# Substitutions in a minibinder against mimivirus E2 R521

The target is the UBC core domain of the probable ubiquitin-conjugating enzyme E2 R521 from Acanthamoeba polyphaga mimivirus.

Target sequence: AISRELLSHSKNLPVEYGSSIYYRYSPENIRYHEFIITGPEDSPYDSGCFHFRMYNPSAYPNTSPFVSMTTTGHGSVRFNPNLYADGKVCLSILGTWRGQAGESWIPGVSSMLQVMISIQSLVLISEPYFNEPGYESSRGTDKGNKLSTEYNQKVRFNCMKWAM

Starting binder sequence: MRSLLSQLARRYGFLVIDDPGNVHIIRGSPEEKVEYLLRIARSYTERRRERFARAIALLGGDIGGMTVEEAFEELMRQLR

Computed backbone of the complex, before any changes:
């Protein structure tokens, strides 16, 4: 499901302003996958390389893959409400977060590509503060905007220290 | 060739997603994979090429006994 809506090419270029996903697999170890997502320019993650490991259990694709993040400052940094310092990645498509029905893993439809794109598009975003359940309602208020700005400053500092 | 990219291409397959909807599946012979990776990287600005090289160095592990920084420097030389 690579829904390529082509017109984005001319609006958000040149390419160096976007985010990239670099994924590799080994034929000798087909259940273990690794990928890097680079931080989008319009986010506190800008220029960071965020590294993830993905494992496909024997029941895959009838179950979702397991994903962990390794870019955690040796366990000291939580880069996003969905990215725990111990490496846990919380997304409905992975079955690790129950905040939203309808985004669960669908055998035969959901894919590893969708998992990687979901992290890129839903987690490594411009205002990660609002990913915490219950905080979205404060968007647009003075208090919410202040807390989001402070959150971004912490993420930016840690991105420069640990991901660049 | 014994370049770092050639060593990586012999060991791994790759996928690169650059913009929403731009998916590059890097497969084929090692030589074809190297050529495709080089074409992508050479289309980048220098800043984006540096991010590419660092990401590839991280994904490559310790190929040839290199540290990540050594691999990054070698990739940057290869990409000129």
């Amino acid at each position: 499901a690579i829904s390529r809506e082509l017109l984005s090419h001319s609006k958000n270029l040149p390419v160096e302003y976007g985010s990239s996903i670099y994924y590799r697999y080994s034929p000798e170890n087909i259940r273990y996958h690794e990928f890097i997502i680079t931080g989008p320019e319009d986010s506190p993650y800008d220029s960071g390389c965020f590294h993830f490991r993905m494992y496909n259990p024997s029941a895959y694709p009838n179950t979702s893959p397991f994903v962990s993040m390794t870019t955690t400052g040796h366990g000291s940094v939580r880069f996003n409400p969905n990215l725990y310092a111990d490496g846990k990645v919380c997304l409905s498509i992975l079955g690790t977060w129950r905040g939203q029905a309808g985004e669960s893993w669908i055998p035969g439809v959901s894919s590893m590509l969708q998992v990687m794109i979901s992290i890129q598009s839903l987690v490594l975003i411009s205002e990660p503060y609002f990913n915490e359940p219950g905080y979205e309602s404060s968007r647009g208020t003075d208090k919410g905007n202040k807390l989001s700005t402070e959150y971004n400053q912490k993420v930016r500092f840690n991105c420069m220290k640990w991901a660049m | 060739m014994r370049s770092l990219l050639s060593q990586l291409a012999r060991r791994y397959g790759f996928l690169v997603i650059d913009d929403p909807g731009n998916v590059h599946i890097i497969r084929g012979s090692p030589e074809e994979k190297v050529e495709y990776l080089l074409r992508i990287a050479r289309s980048y600005t220098e800043r984006r090429r540096e991010r590419f090289a660092r990401a590839i160095a991280l994904l490559g592990g310790d190929i040839g006994g290199m540290t990540v920084e050594e691999a990054f420097e070698e990739l940057m030389r290869q990409l000129r």

All structures and binding outcomes here are computed predictions, not measurements.

(1) Asp18Pro+Gly21Asp+Ala57Leu is predicted to weaken the interaction greatly relative to the starting binder, which remains the template (the best design so far, on which each variant is built). Binder Asp18 originally hydrogen-bonds to target Ser20, while the other two positions have no stable contact. The variant cannot be placed reliably on the target. Proline lacks a backbone NH and may distort the binder's first strand, but its effect is not isolated.

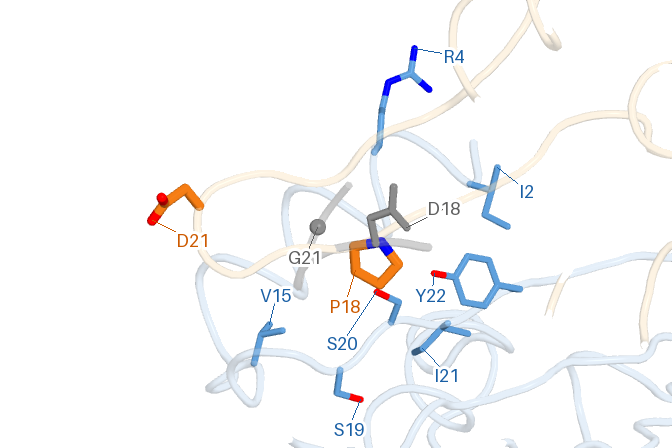
Asp18Pro and Gly21Asp, with old side chains in gray, new ones in orange, and target residues including Ser19, Ser20 and Ile21 in blue. Dashes in these pictures mark polar contacts in a single prediction; the text counts only contacts that most of the models share.

(2) For Gly13Arg+Gly21Asp, the predicted verdict is a roughly equivalent binder, and the template stays. Binder Arg13 keeps the backbone hydrogen bond to target Tyr25 and adds packing against Tyr25 and Pro27, while binder Asp21 meets target Leu13. The binder shifts, losing contacts that include its Arg51 salt bridge to target Asp46, so gains and losses may cancel. Gly21Asp is tolerated here, making it a less likely cause of the decline in design 1.

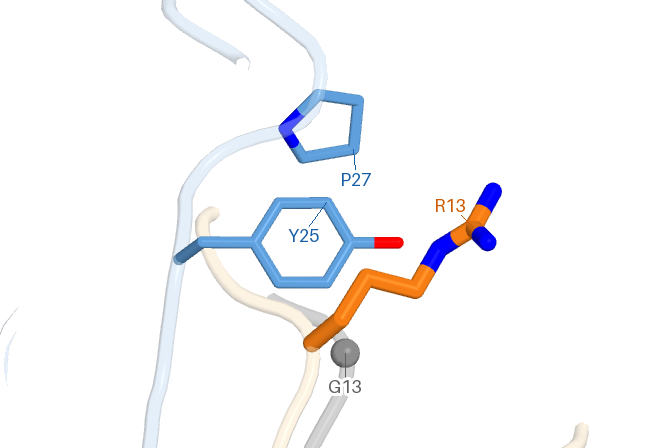
Gly13Arg beside target Tyr25 and Pro27.

(3) Checked in silico, Val16Tyr+Thr45Lys looks like a large downgrade. In the template, binder Val16 rests against target Tyr22, and binder loop residue Thr45 only grazes target Glu16. No dependable binding mode emerges for the variant. Tyrosine may be too bulky for the space valine fills, although a contribution from the lysine cannot be excluded.

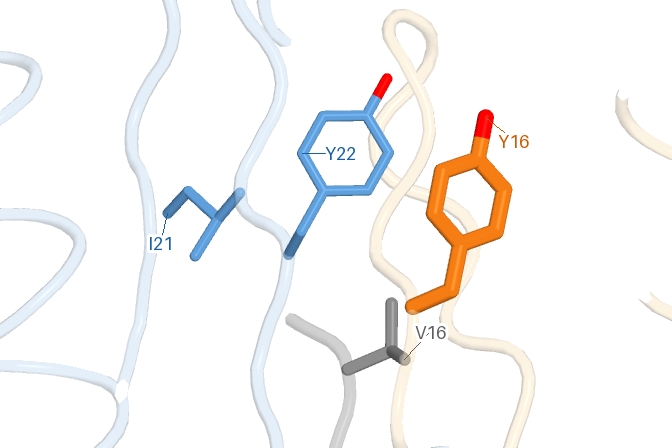
Val16Tyr with target Ile21 and Tyr22.

(4) With Leu15Glu, the binder is expected to bind much less tightly. Binder Leu15, in the first strand, both pairs with the backbone of target Tyr23 and packs against that residue. With glutamate, the complex is no longer modelled with confidence. A plausible reason is the cost of stripping water from a charged group at a site suited to a nonpolar side chain.

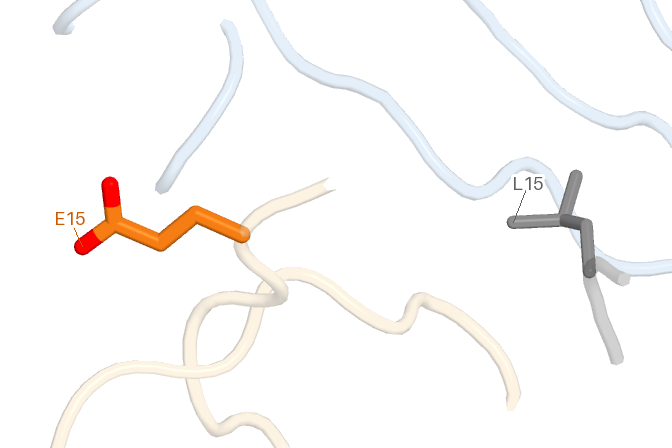
Leu15Glu, with the old binder superimposed on the new pose.

(5) Ile56Met is predicted to strengthen the interaction, and this design becomes the template. Position 56 lies in the binder's third helix, and neither side chain touches the target consistently in this comparison, so the contacts do not explain the gain. The flexible, unbranched methionine might let the helix settle more favorably.

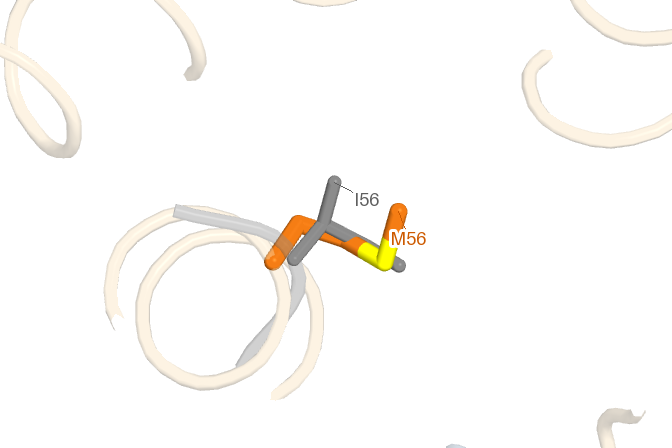
Ile56Met in the binder, with no target residue near enough to be drawn.

(6) For Leu15Ile+Arg48Glu+Leu58Ile, the computed verdict is a comparable binder, and the substitutions are not kept. Binder Ile15 preserves both interactions with target Tyr23 and also reaches target Leu6. In the third helix, Ile58 adds target His51 to the existing contact with target Ile36. Binder Glu48, however, gives up the arginine's contacts with target Gly18 and Ser20. Added nonpolar packing may offset that loss.

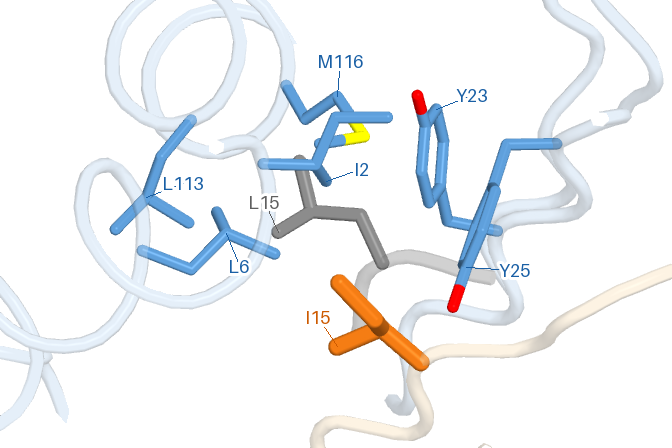
Leu15Ile among target residues including Leu6, Tyr23 and Leu113.

(7) Evaluated computationally, Phe14Leu+Asp19Pro+Arg51Ala appears to be a severe downgrade. In the template, binder Phe14 lies against target Arg24, binder Asp19 shares a backbone hydrogen bond with target Ser19, and binder Arg51 contacts target Ser47. The variant's placement is too uncertain to show which of these interactions matters.

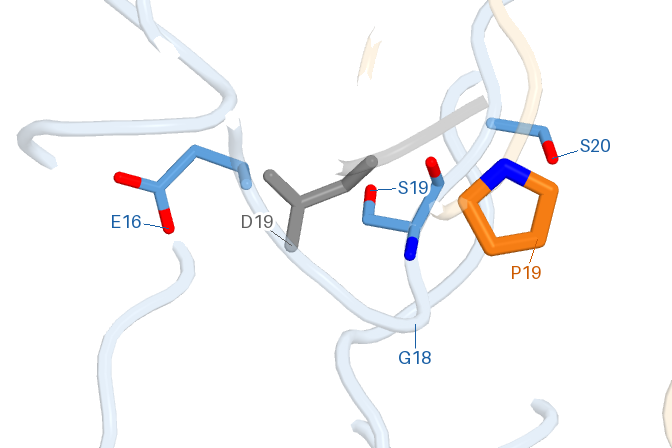
Asp19Pro near target Glu16, Gly18, Ser19 and Ser20, with the old binder overlaid on the new pose.

(8) With Asp19Pro+Arg51Ala, binding is expected to be far weaker than the template's, so the decline in design 7 does not require Phe14Leu. Binder Pro19 packs along target residues Tyr17 to Ser20 in place of the loop's backbone hydrogen bond, and binder Ala51 touches target Thr38 instead of Ser47. Hydrogen bonds from binder Tyr12, Asp18 and Tyr44 also disappear, suggesting a disturbance that spreads beyond the substituted sites.

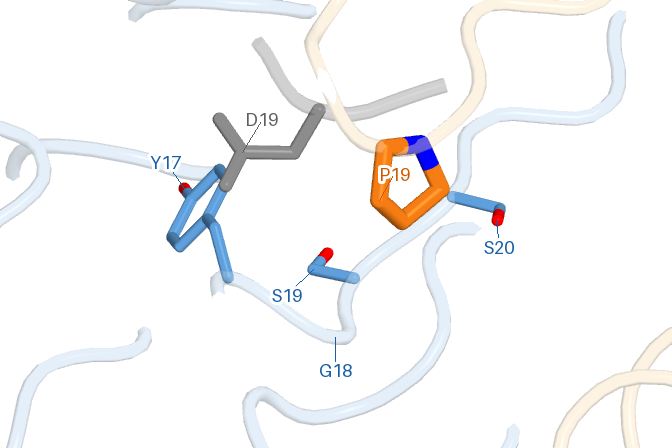
Asp19Pro with target Tyr17, Gly18, Ser19 and Ser20, the old binder superimposed on the new pose.

(9) Gly13Tyr+Arg47Met+Arg54Phe is predicted to leave the strength of the interaction about unchanged, and the template stands. Binder Tyr13 retains its backbone bond and packs against target Ile2, Tyr25 and Pro27, while binder Phe54 keeps target Cys49 and adds Met164. Binder Met47 loses the arginine's salt bridge to target Asp46 and hydrogen bond to target Ser47. The pose shifts, apparently trading polar contacts for packing without net benefit.

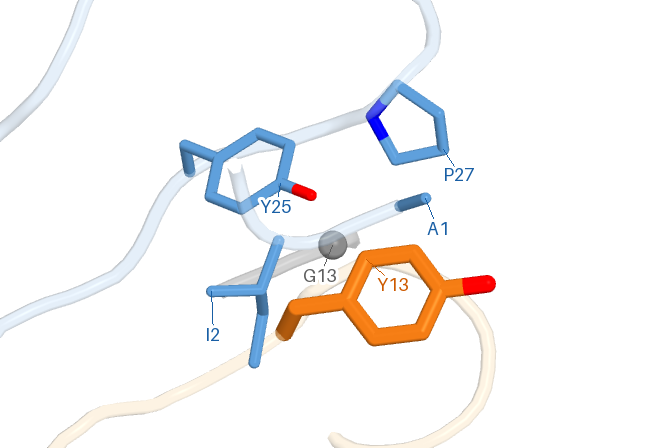
Gly13Tyr with target Ala1, Ile2, Tyr25 and Pro27.

(10) For Gly13Val+Val16Trp+Arg51Tyr, the predicted verdict is a badly impaired binder. The template residues contact target Tyr25, Tyr22 and Ser47, respectively, but the variant yields no trustworthy pose. As in design 3, a large aromatic replaces binder Val16, which suggests limited room there, although neither design tests that change alone.

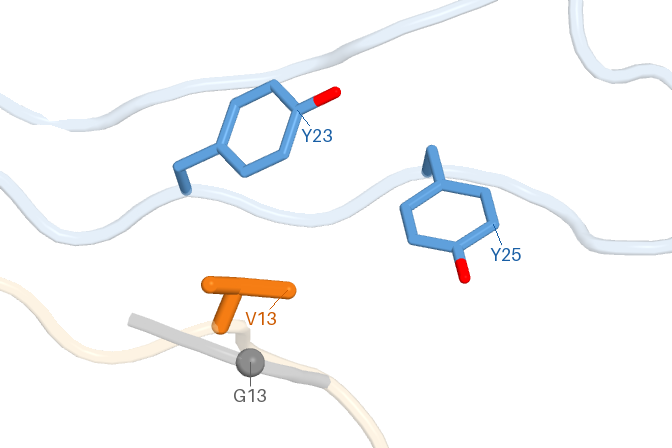
Gly13Val near target Tyr23 and Tyr25, with the old binder overlaid on the new pose.

(11) Checked in silico, Phe14Leu+Asp19Pro+Pro20Arg looks like a slight upgrade, and all three substitutions join Met56 in the template. Binder Leu14 maintains the packing against target Arg24. Binder Pro19 touches target Gly18, and its backbone bonds to target Tyr17 instead of Ser19, while binder Arg20 only brushes target Pro14, Val15 and Glu16. Elsewhere, binder Arg48 exchanges its hydrogen bond to target Ser20 for salt bridges with target Glu16 and Glu41. These charge pairs may help, but no single substitution can be credited.

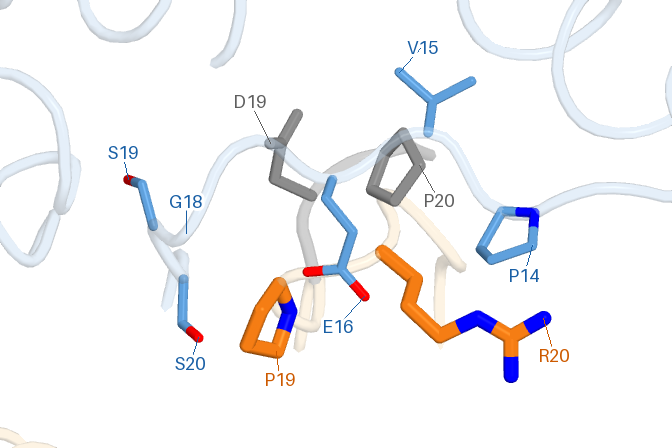
Asp19Pro and Pro20Arg near target Pro14, Val15, Glu16 and Gly18, with the old binder superimposed on the new pose.

(12) With Arg51Ala, the binder is expected to bind much less tightly. In the current template, Arg51 extends from the third helix to hydrogen-bond with the backbone of target Gly39, Asp46 and Gly48. Alanine keeps only the packing against target Thr38, and binder Pro19 loses its bond to target Tyr17. Removing these polar links plausibly costs affinity in this background, and the same substitution may have contributed to the declines in designs 7 and 8.

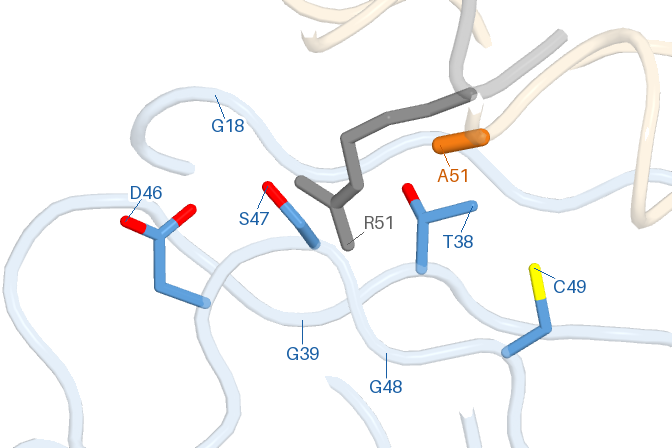
Arg51Ala with target residues including Thr38, Gly39, Asp46 and Gly48.

(13) Arg51Ala+Leu58Ile is predicted to strengthen the interaction slightly, and both substitutions enter the template. Binder Ala51 again lacks the arginine's hydrogen bonds, but binder Ile58 packs against target His51 as well as Ile36, and binder Arg47 gains contact with target Glu41. Only Leu58Ile separates this variant from design 12, so it accounts for the recovery. The branched side chain may seat the helix better, although the modest contact changes do not fully explain so large a difference. Design 6 contains it without a net gain, so the benefit may depend on context.

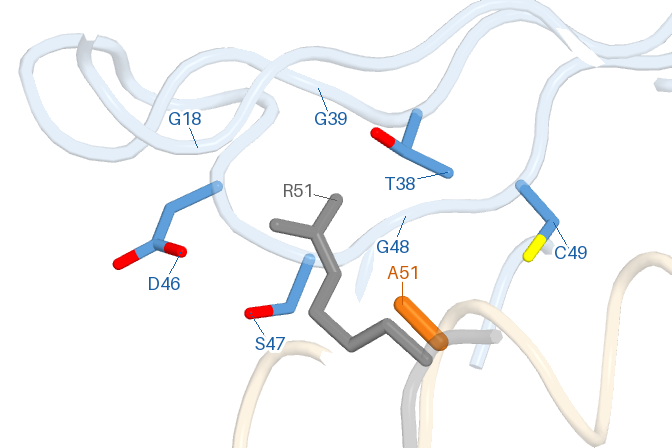
Arg51Ala beside target residues including Thr38, Asp46, Ser47 and Cys49.

(14) For Gly13Ile+Leu14Tyr+Arg48Lys, the modelled verdict is a strongly impaired binder. Binder Ile13 touches target Tyr25 but loses the backbone bond that glycine, arginine and tyrosine all make there. Binder Tyr14 still lies against target Arg24. Binder Lys48 pairs with target Asp46 instead of Glu41, and binder Arg47 also loses its bridge to Glu41. Either the shortened strand pairing or the rearranged charges could be responsible.

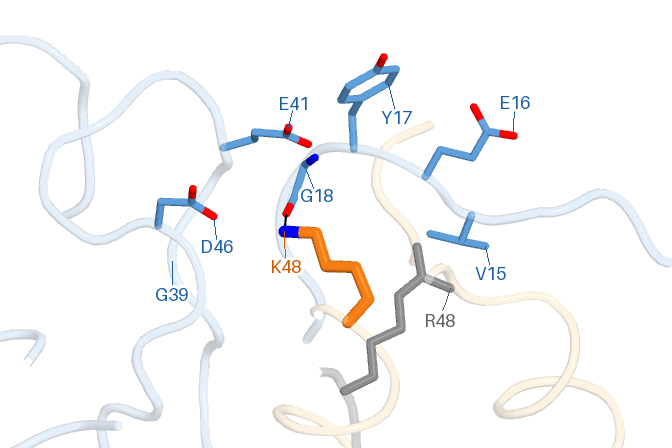
Arg48Lys among target residues including Tyr17, Gly18, Glu41 and Asp46.

(15) Assessed in silico, Leu14Val looks like a downgrade. Binder Leu14 packs against target Arg24, whereas valine merely skims target Tyr23 and Tyr25. The salt bridge from binder Arg47 to target Glu41 is also lost, and Arg47 comes near the like-charged target Arg156. Valine is probably too short to make the contact that phenylalanine, leucine and tyrosine provide.

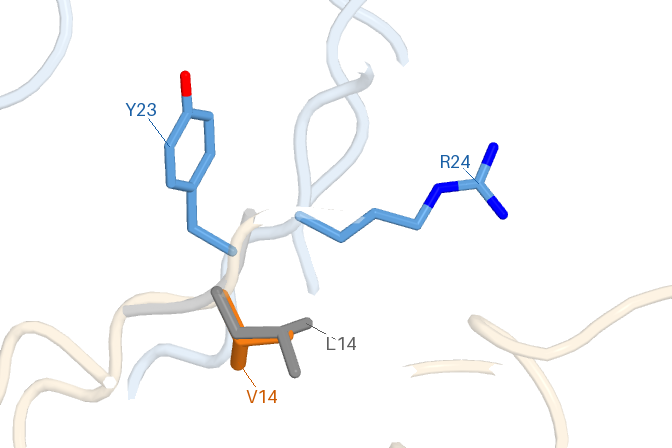
Leu14Val with target Tyr23 and Arg24.

(16) With Leu15Lys, binding is expected to be far weaker. Binder Lys15 retains both the backbone bond and the packing with target Tyr23, so the local contacts do not explain the drop. Farther away, binder Tyr12 parts from target Tyr25 and binder Arg47 from target Glu41. Since glutamate also fares poorly and isoleucine is tolerated in design 6, position 15 appears to disfavor charge of either sign.

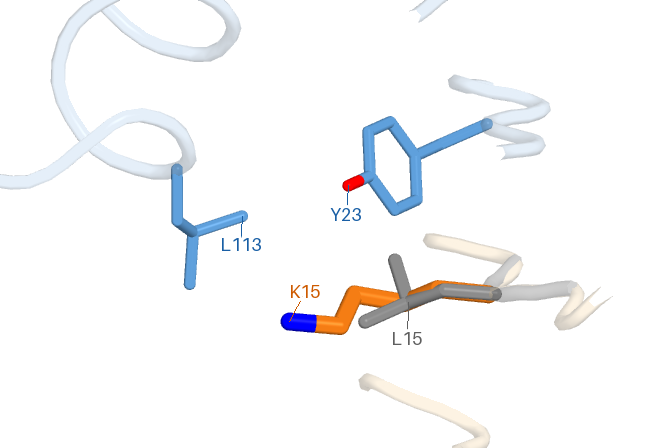
Leu15Lys with target Tyr23 and Leu113.

Design 13 ranks best overall and is predicted to bind far better than the starting binder. It carries Phe14Leu+Asp19Pro+Pro20Arg+Arg51Ala+Ile56Met+Leu58Ile.

Final binder sequence: MRSLLSQLARRYGLLVIDPRGNVHIIRGSPEEKVEYLLRIARSYTERRREAFARAMAILGGDIGGMTVEEAFEELMRQLR

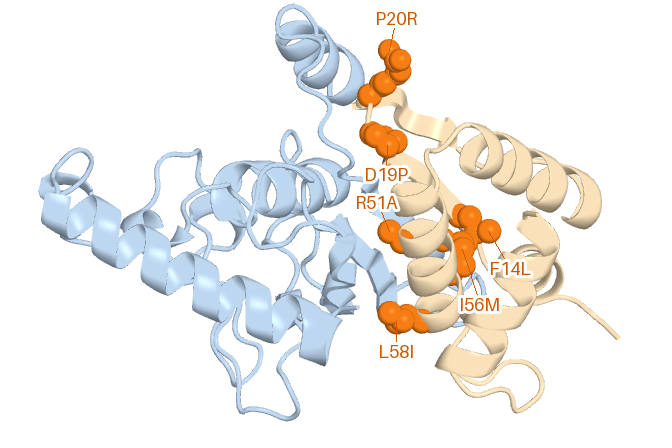
The final complex, with the target in pale blue, the binder in pale orange, and side chains that differ from the start as orange spheres.

The final interface is modelled with confidence, and the predictions favor a binder strand whose residues 13, 15 and 17 pair with the backbone of target Tyr25, Tyr23 and Ile21. Along that strand, they favor a residue at 13 that preserves the pairing, a side chain at 14 long enough to reach target Arg24, and an aliphatic one at 15. A compact valine at 16 fits against target Tyr22, and isoleucine at 17 meets target Ile21, Leu113 and Ile117. From the binder's loops, Tyr12 and Tyr44 add hydrogen bonds to target Arg24 and Tyr22.

In the third helix, the predictions favor a nonpolar face of Phe52, Ala55, Met56, Ile58 and Leu59 over target Tyr22 and Ile36, with Met56 touching Tyr22 in the final model. Arginines at binder positions 47 and 48 complement the acidic patch of target Glu41 and Asp46, although each is replaced without net loss in one combined design. The predictions argue against a charge at binder position 15, valine at 14, and alanine at 51 without isoleucine at 58. Large aromatics at 16 and proline at 18 also look unfavorable, though they appear only alongside other substitutions.